# Nanobody variants against a mycobacterial DUF222 protein

The target is a DUF222 domain-containing protein from Mycobacterium.

Target sequence: MPDKAIDIDEDVELLSEQIAALRQLDKRHEPVTEGERYDFSIRWGAALAGRWRRMVHYSTAGRLTDLDECRFKGLRSELHALSDVIDRFRLAQPVFTDAPPTAAKRFRPGRRSRRSESPSRAG

Starting nanobody, numbered sequentially: EVQLVESGGGLVQAGGSLRLFCAASGFTFEGNAMAWLRQAPGKRREWVAYIWLGSVTNYADSVRDRFTISRDNAKNTVSLQMNSLKPEDTAIYFCAAGRLGRPSLLPRVDYYQHWGQGTQVTVSS

The structures and binding effects described here, however plausible, are computed rather than measured.

## Round 1: G31L

G31L replaces Gly31 in the binder's CDR1, which grazes target Ala20. The predicted verdict is destabilizing for binding, so the starting design remains the incumbent, the best design so far. The variant has no reliable pose from which to read a cause.

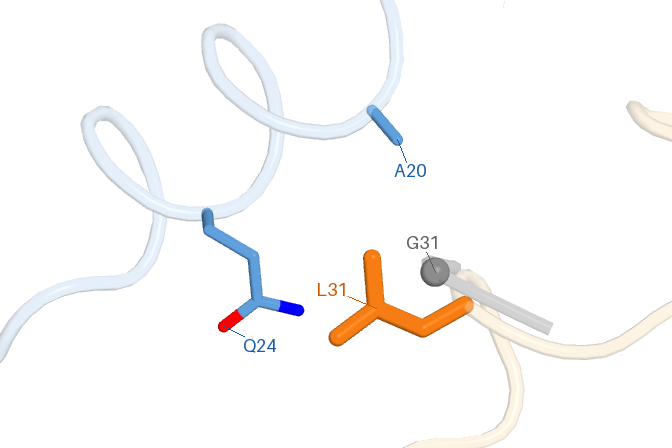
G31L near target Ala20 and Gln24, with the old side chain in gray, the new one in orange and target residues in blue. Each close-up shows one of several predicted models, with close polar atoms joined by dashes; some don't hold up in repeat predictions, and the text doesn't count them.

## Round 2: V56I

V56I enlarges Val56 in CDR2, which rests against target Arg71 and Gly74. According to the model, the edit likely enhances binding, and the variant becomes the incumbent. Ile56 keeps both contacts and reaches target Leu75. Its extra carbon probably fills space beside Gly74, where the helix has no side chain.

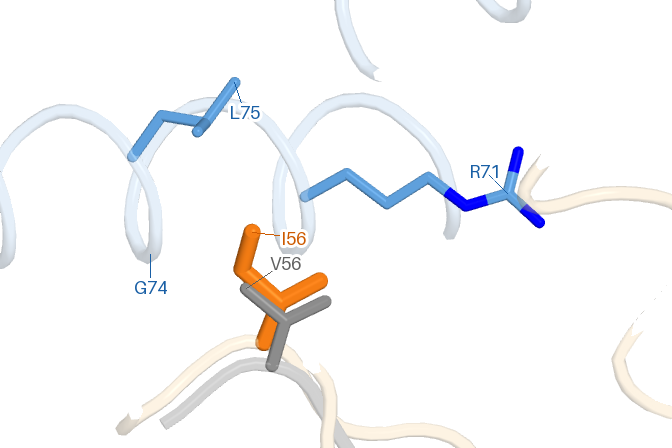
V56I beside target Arg71, Gly74 and Leu75.

## Round 3: T28S and G101P

T28S trims binder Thr28, which lies against target Gln24, and G101P replaces Gly101 in CDR3, which brushes target Glu13. Introduced into the incumbent, the pair produces a large predicted loss in binding and is dropped. The variant cannot be placed with confidence, and neither edit can be blamed individually.

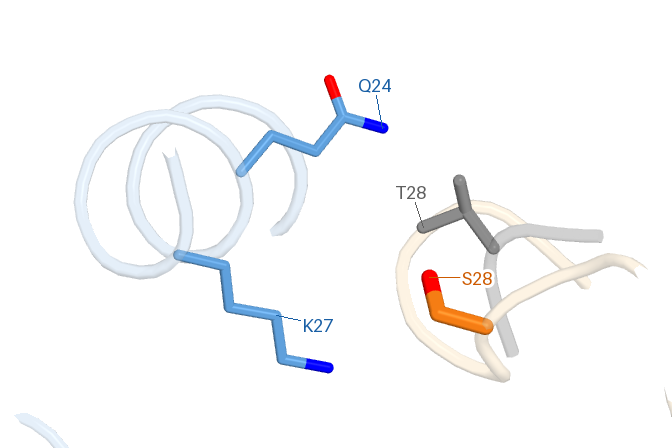
T28S, overlaid on the earlier pose, near target Gln24 and Lys27.

## Round 4: G31L

G31L now enters the design carrying Ile56, where binder Gly31 still grazes target Ala20. Of the incumbent and the variant, neither is the clearly better predicted binder, so glycine stays. Leu31 settles against Ala20 without evident benefit. The contacts do not explain the difference from round 1.

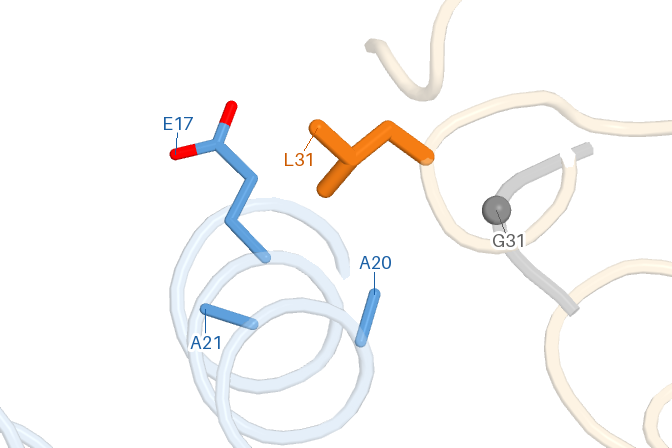
G31L near target Glu17, Ala20 and Ala21.

## Round 5: W52F and N58R

W52F and N58R alter CDR2, where Trp52 packs against and hydrogen-bonds to target Ser16, and Asn58 only just reaches target Leu67. The computed verdict is stabilizing for binding, and both edits are carried forward.

Phe52 lies against target Val12, while Arg58 contacts Leu67 despite approaching the like charge of target Arg71. Better nonpolar packing may outweigh that repulsion and the lost hydrogen bond, but the credit cannot be divided between the edits.

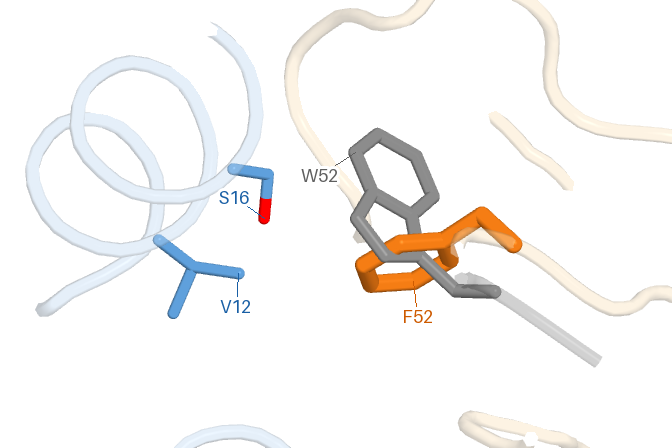
W52F beside target Val12 and Ser16.

## Round 6: I56Q

I56Q replaces binder Ile56, which sits against target Arg71, Gly74 and Leu75. The model indicates that binding likely falls sharply, and isoleucine is retained. No dependable pose emerges. Since valine serves here and isoleucine does better, a polar amide is probably a poor match for this patch.

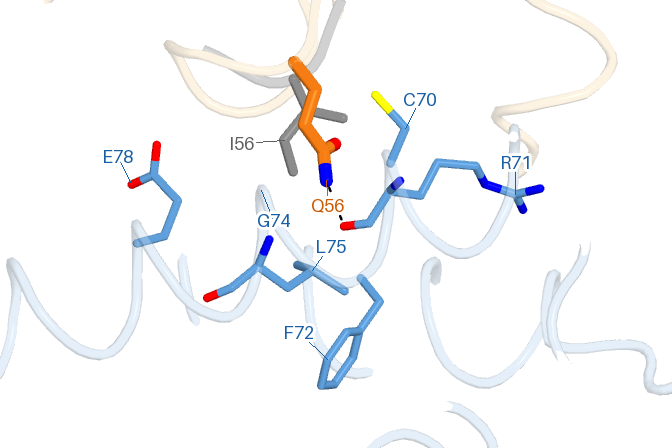
I56Q among target residues including Arg71, Gly74, Leu75 and Glu78.

## Round 7: S55N

S55N changes Ser55 in CDR2, which makes backbone and side-chain hydrogen bonds with target Glu78. Placed in the incumbent, it causes a large loss in modelled binding and is discarded. The pose is uncertain. Asparagine can also donate hydrogen bonds, but may be too long to reproduce serine's geometry.

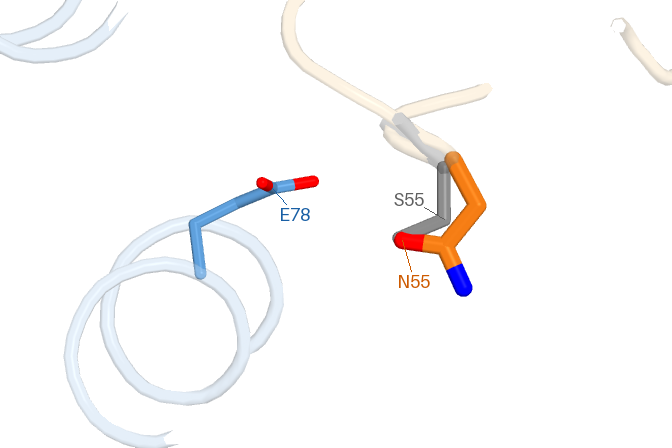
S55N, overlaid on the earlier pose, beside target Glu78.

## Round 8: F52M and P103V

F52M replaces binder Phe52, which touches target Val12, and P103V replaces Pro103 in CDR3, which meets target Asp9, Val12 and Arg71. Of the two designs, the incumbent is by far the better predicted binder and stays.

Met52 only skims target Val12 and Ser16, and Val103 loses the Asp9 contact. Target Arg71 also loses a hydrogen bond with binder Tyr50 and is no longer close to binder Arg58. Giving up either ring could loosen the fit around Val12.

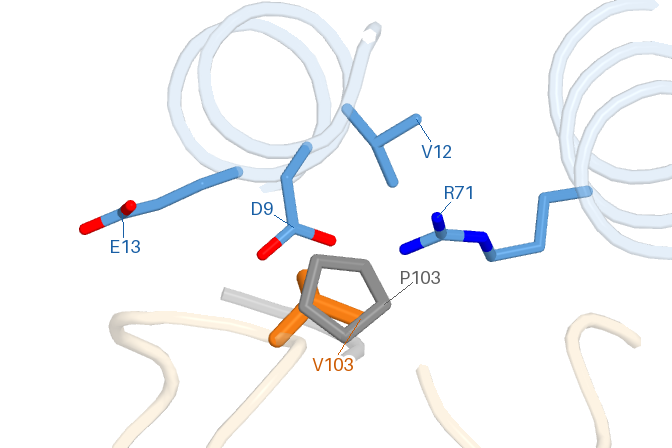
P103V near target Asp9, Val12, Glu13 and Arg71.

## Round 9: G101K

G101K adds a side chain at binder Gly101, which has only marginal contact with target Glu13. The predicted effect on binding is stabilizing, and the variant becomes the incumbent.

Lys101 forms a salt bridge with Glu13, the likely source of the gain. Binder Arg102 adds a backbone hydrogen bond to the same glutamate, and binder Glu30 reaches target Ala20. Meanwhile, binder Leu100 eases off target Ser16, and target Arg71 loses both its bond with binder Tyr50 and its proximity to binder Arg58.

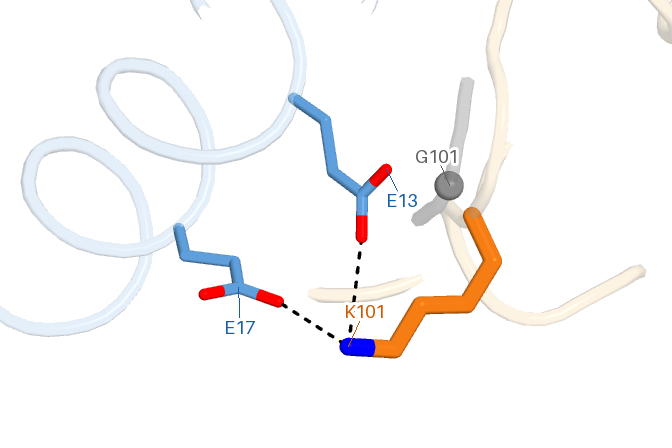
G101K near target Glu13 and Glu17.

## Round 10: S104V

S104V replaces Ser104 in CDR3, which holds target Asp9 through backbone and side-chain hydrogen bonds. By the model's account, it likely diminishes binding greatly, so serine stays. No convincing pose is found. Valine has no hydroxyl to offer the carboxylate, and its branching may crowd the backbone bond.

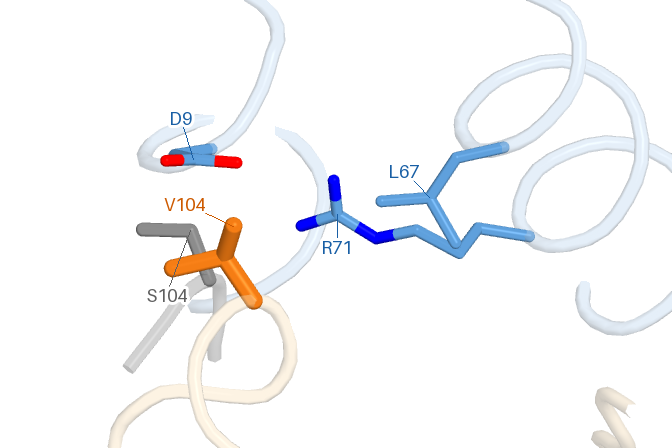
S104V near target Asp9, Leu67 and Arg71.

## Round 11: G31P and S104E

G31P alters binder Gly31, lightly touching target Ala20, and S104E alters binder Ser104, hydrogen-bonded to target Asp9. Added to the incumbent, they produce a steep predicted loss in binding and are set aside. The pose is unresolved. Glutamate may repel Asp9 and proline may strain CDR1, but the effects cannot be separated.

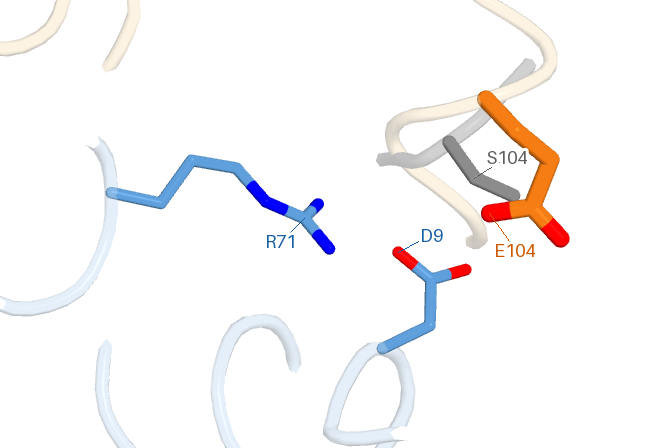
S104E, overlaid on the earlier pose, near target Asp9 and Arg71.

## Round 12: L53V and S55A

L53V shortens Leu53 in CDR2, which spans target Ser16, Ile19, Ala20 and Glu78, while S55A removes the binder Ser55 hydroxyl that bonds to Glu78. Between incumbent and variant, the model strongly favors the incumbent, which is kept. The variant lacks a trustworthy pose. Shorter reach, the missing hydroxyl or both could be responsible.

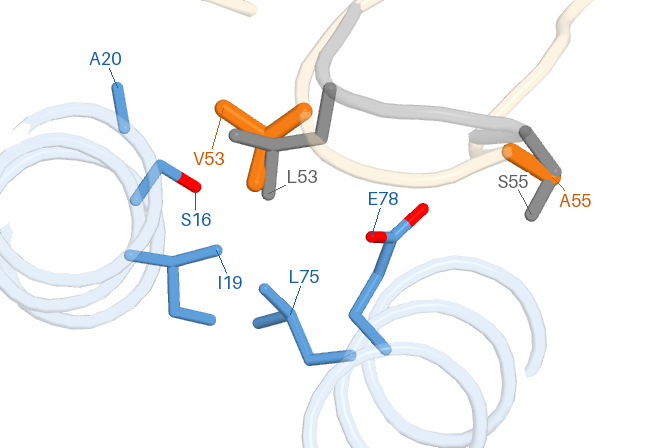
L53V and S55A, overlaid on the earlier pose, near target Ser16, Ile19, Ala20, Leu75 and Glu78.

## Round 13: S55K and L100R

S55K replaces binder Ser55, the partner of target Glu78, and L100R replaces Leu100 in CDR3, which skims target Glu13 and Ser16. The computed verdict is strongly destabilizing for binding, and neither is kept. No pose is well supported. Both new charges complement nearby glutamates, so size or geometry may be the obstacle at either position.

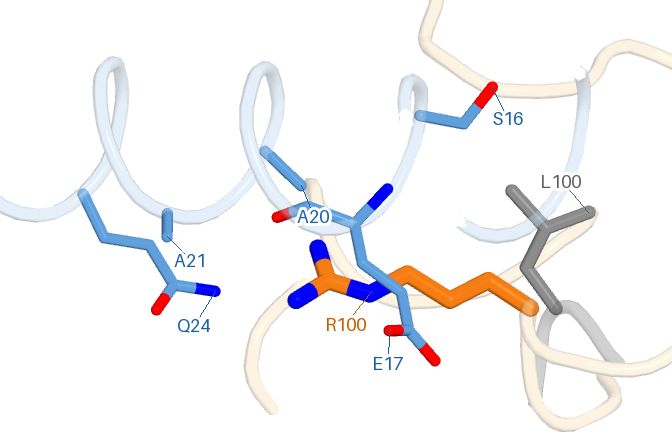
L100R, overlaid on the earlier pose, near target Ser16, Glu17, Ala20, Ala21 and Gln24.

## Round 14: F52L and R102Q

F52L changes binder Phe52, which rests on target Val12, and R102Q changes Arg102 in CDR3, which has a backbone hydrogen bond with target Glu13. The model suggests much weaker binding, and the incumbent stands. Placement is uncertain, but losing the aromatic ring or the positive charge near Glu13 could each contribute.

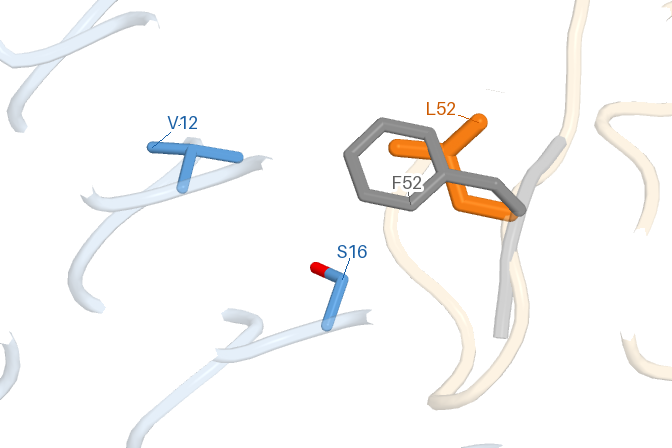
F52L, overlaid on the earlier pose, beside target Val12 and Ser16.

## Round 15: G54K and S55H

G54K and S55H enlarge Gly54 and Ser55 in CDR2, both hydrogen-bonded to target Glu78. Introduced into the incumbent, they bring a large drop in predicted binding and are rejected. There is no reliable pose, though bulk at either position could disturb the loop's close fit around the glutamate.

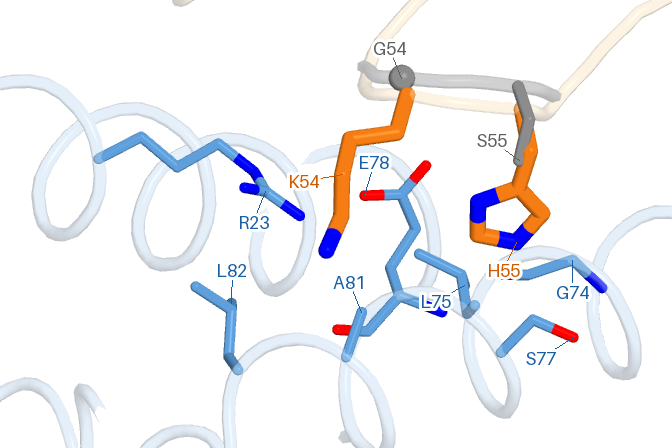
G54K and S55H, overlaid on the earlier pose, near target residues including Arg23, Ser77 and Glu78.

## Round 16: L100N

L100N puts an amide in place of binder Leu100, which lightly touches target Glu13 and Ser16. Of the two designs, the incumbent is expected to bind far better and remains. Asn100 makes the same faint contacts, so they do not explain the loss.

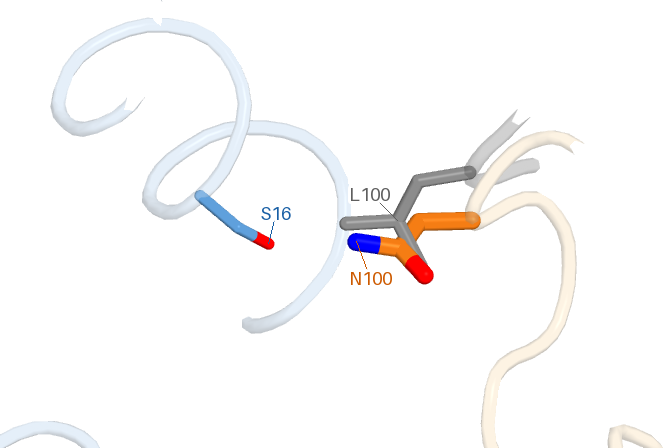
L100N beside target Ser16.

## Round 17: P103Y

P103Y replaces binder Pro103, now nestled against target Asp9, Val12 and Glu13. The predicted verdict is severely destabilizing for binding, and proline stays. Tyr103 keeps Asp9 and Val12 but trades Glu13 for target Arg71, while binder Lys101 gains packing against Glu13. These changes hardly account for the loss, which may instead reflect proline's role in shaping CDR3.

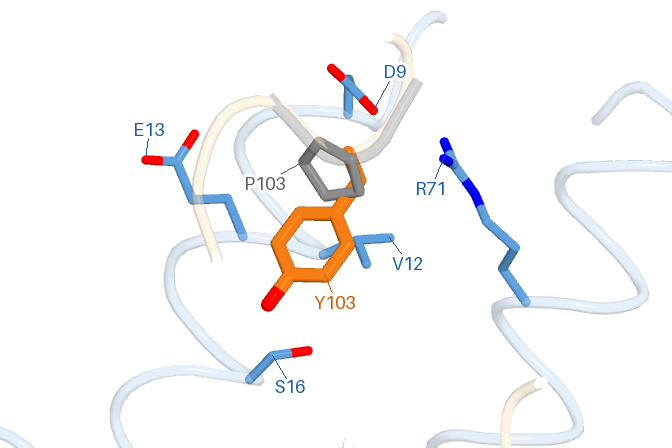
P103Y near target Asp9, Val12, Glu13, Ser16 and Arg71.

## Round 18: E30T

E30T replaces Glu30 in CDR1, which lies along target Ala20, Gln24 and Lys27 and forms a salt bridge with that lysine. According to the model, binding likely weakens greatly, and the edit is dropped.

The pose shifts, Thr30 meets target Leu14, and binder framework residue Asn73 loses its backbone hydrogen bond with Lys27. The salt bridge probably helps fix the nanobody's position along the helix.

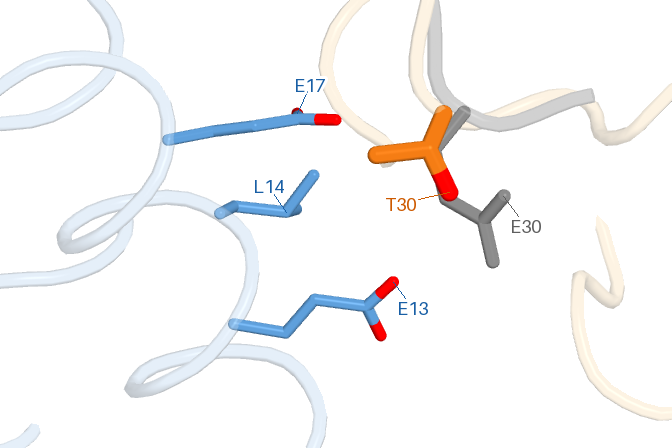
E30T, with the old binder overlaid on the new pose, near target Glu13, Leu14 and Glu17.

## The design carrying W52F, V56I, N58R and G101K

The incumbent from round 9 ranks best overall. It has a confidently modelled interface and is predicted to bind far better than the starting design.

Final sequence: EVQLVESGGGLVQAGGSLRLFCAASGFTFEGNAMAWLRQAPGKRREWVAYIFLGSITRYADSVRDRFTISRDNAKNTVSLQMNSLKPEDTAIYFCAAGRLKRPSLLPRVDYYQHWGQGTQVTVSS

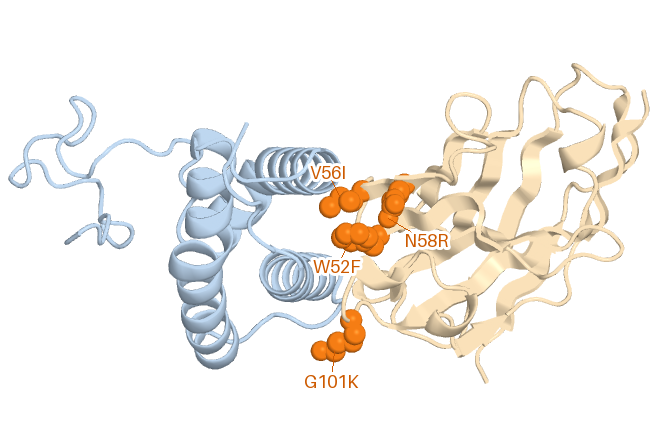
The final complex, with the target in pale blue, the binder in pale orange and side chains that differ from the start as orange spheres.

On this helical site, the predictions favor nonpolar packing flanked by closely matched polar contacts. The packing comes from binder Ile56 against target Gly74 and Leu75, binder Leu53 against target Ile19 and its neighbors, and binder Phe52 and Pro103 around target Val12. Binder Arg58 adds contact with target Leu67, although it and Phe52 show a gain only as a pair.

For the target's charged residues, the favored binder partners are acidic Glu30 for Lys27, basic Lys101 for Glu13, small Gly54 and Ser55 for Glu78, and Ser104 for Asp9. The predictions argue against enlarging either serine, placing polar amides at binder positions 56 or 100, replacing Pro103 with a bulky residue, or giving up the acid at position 30.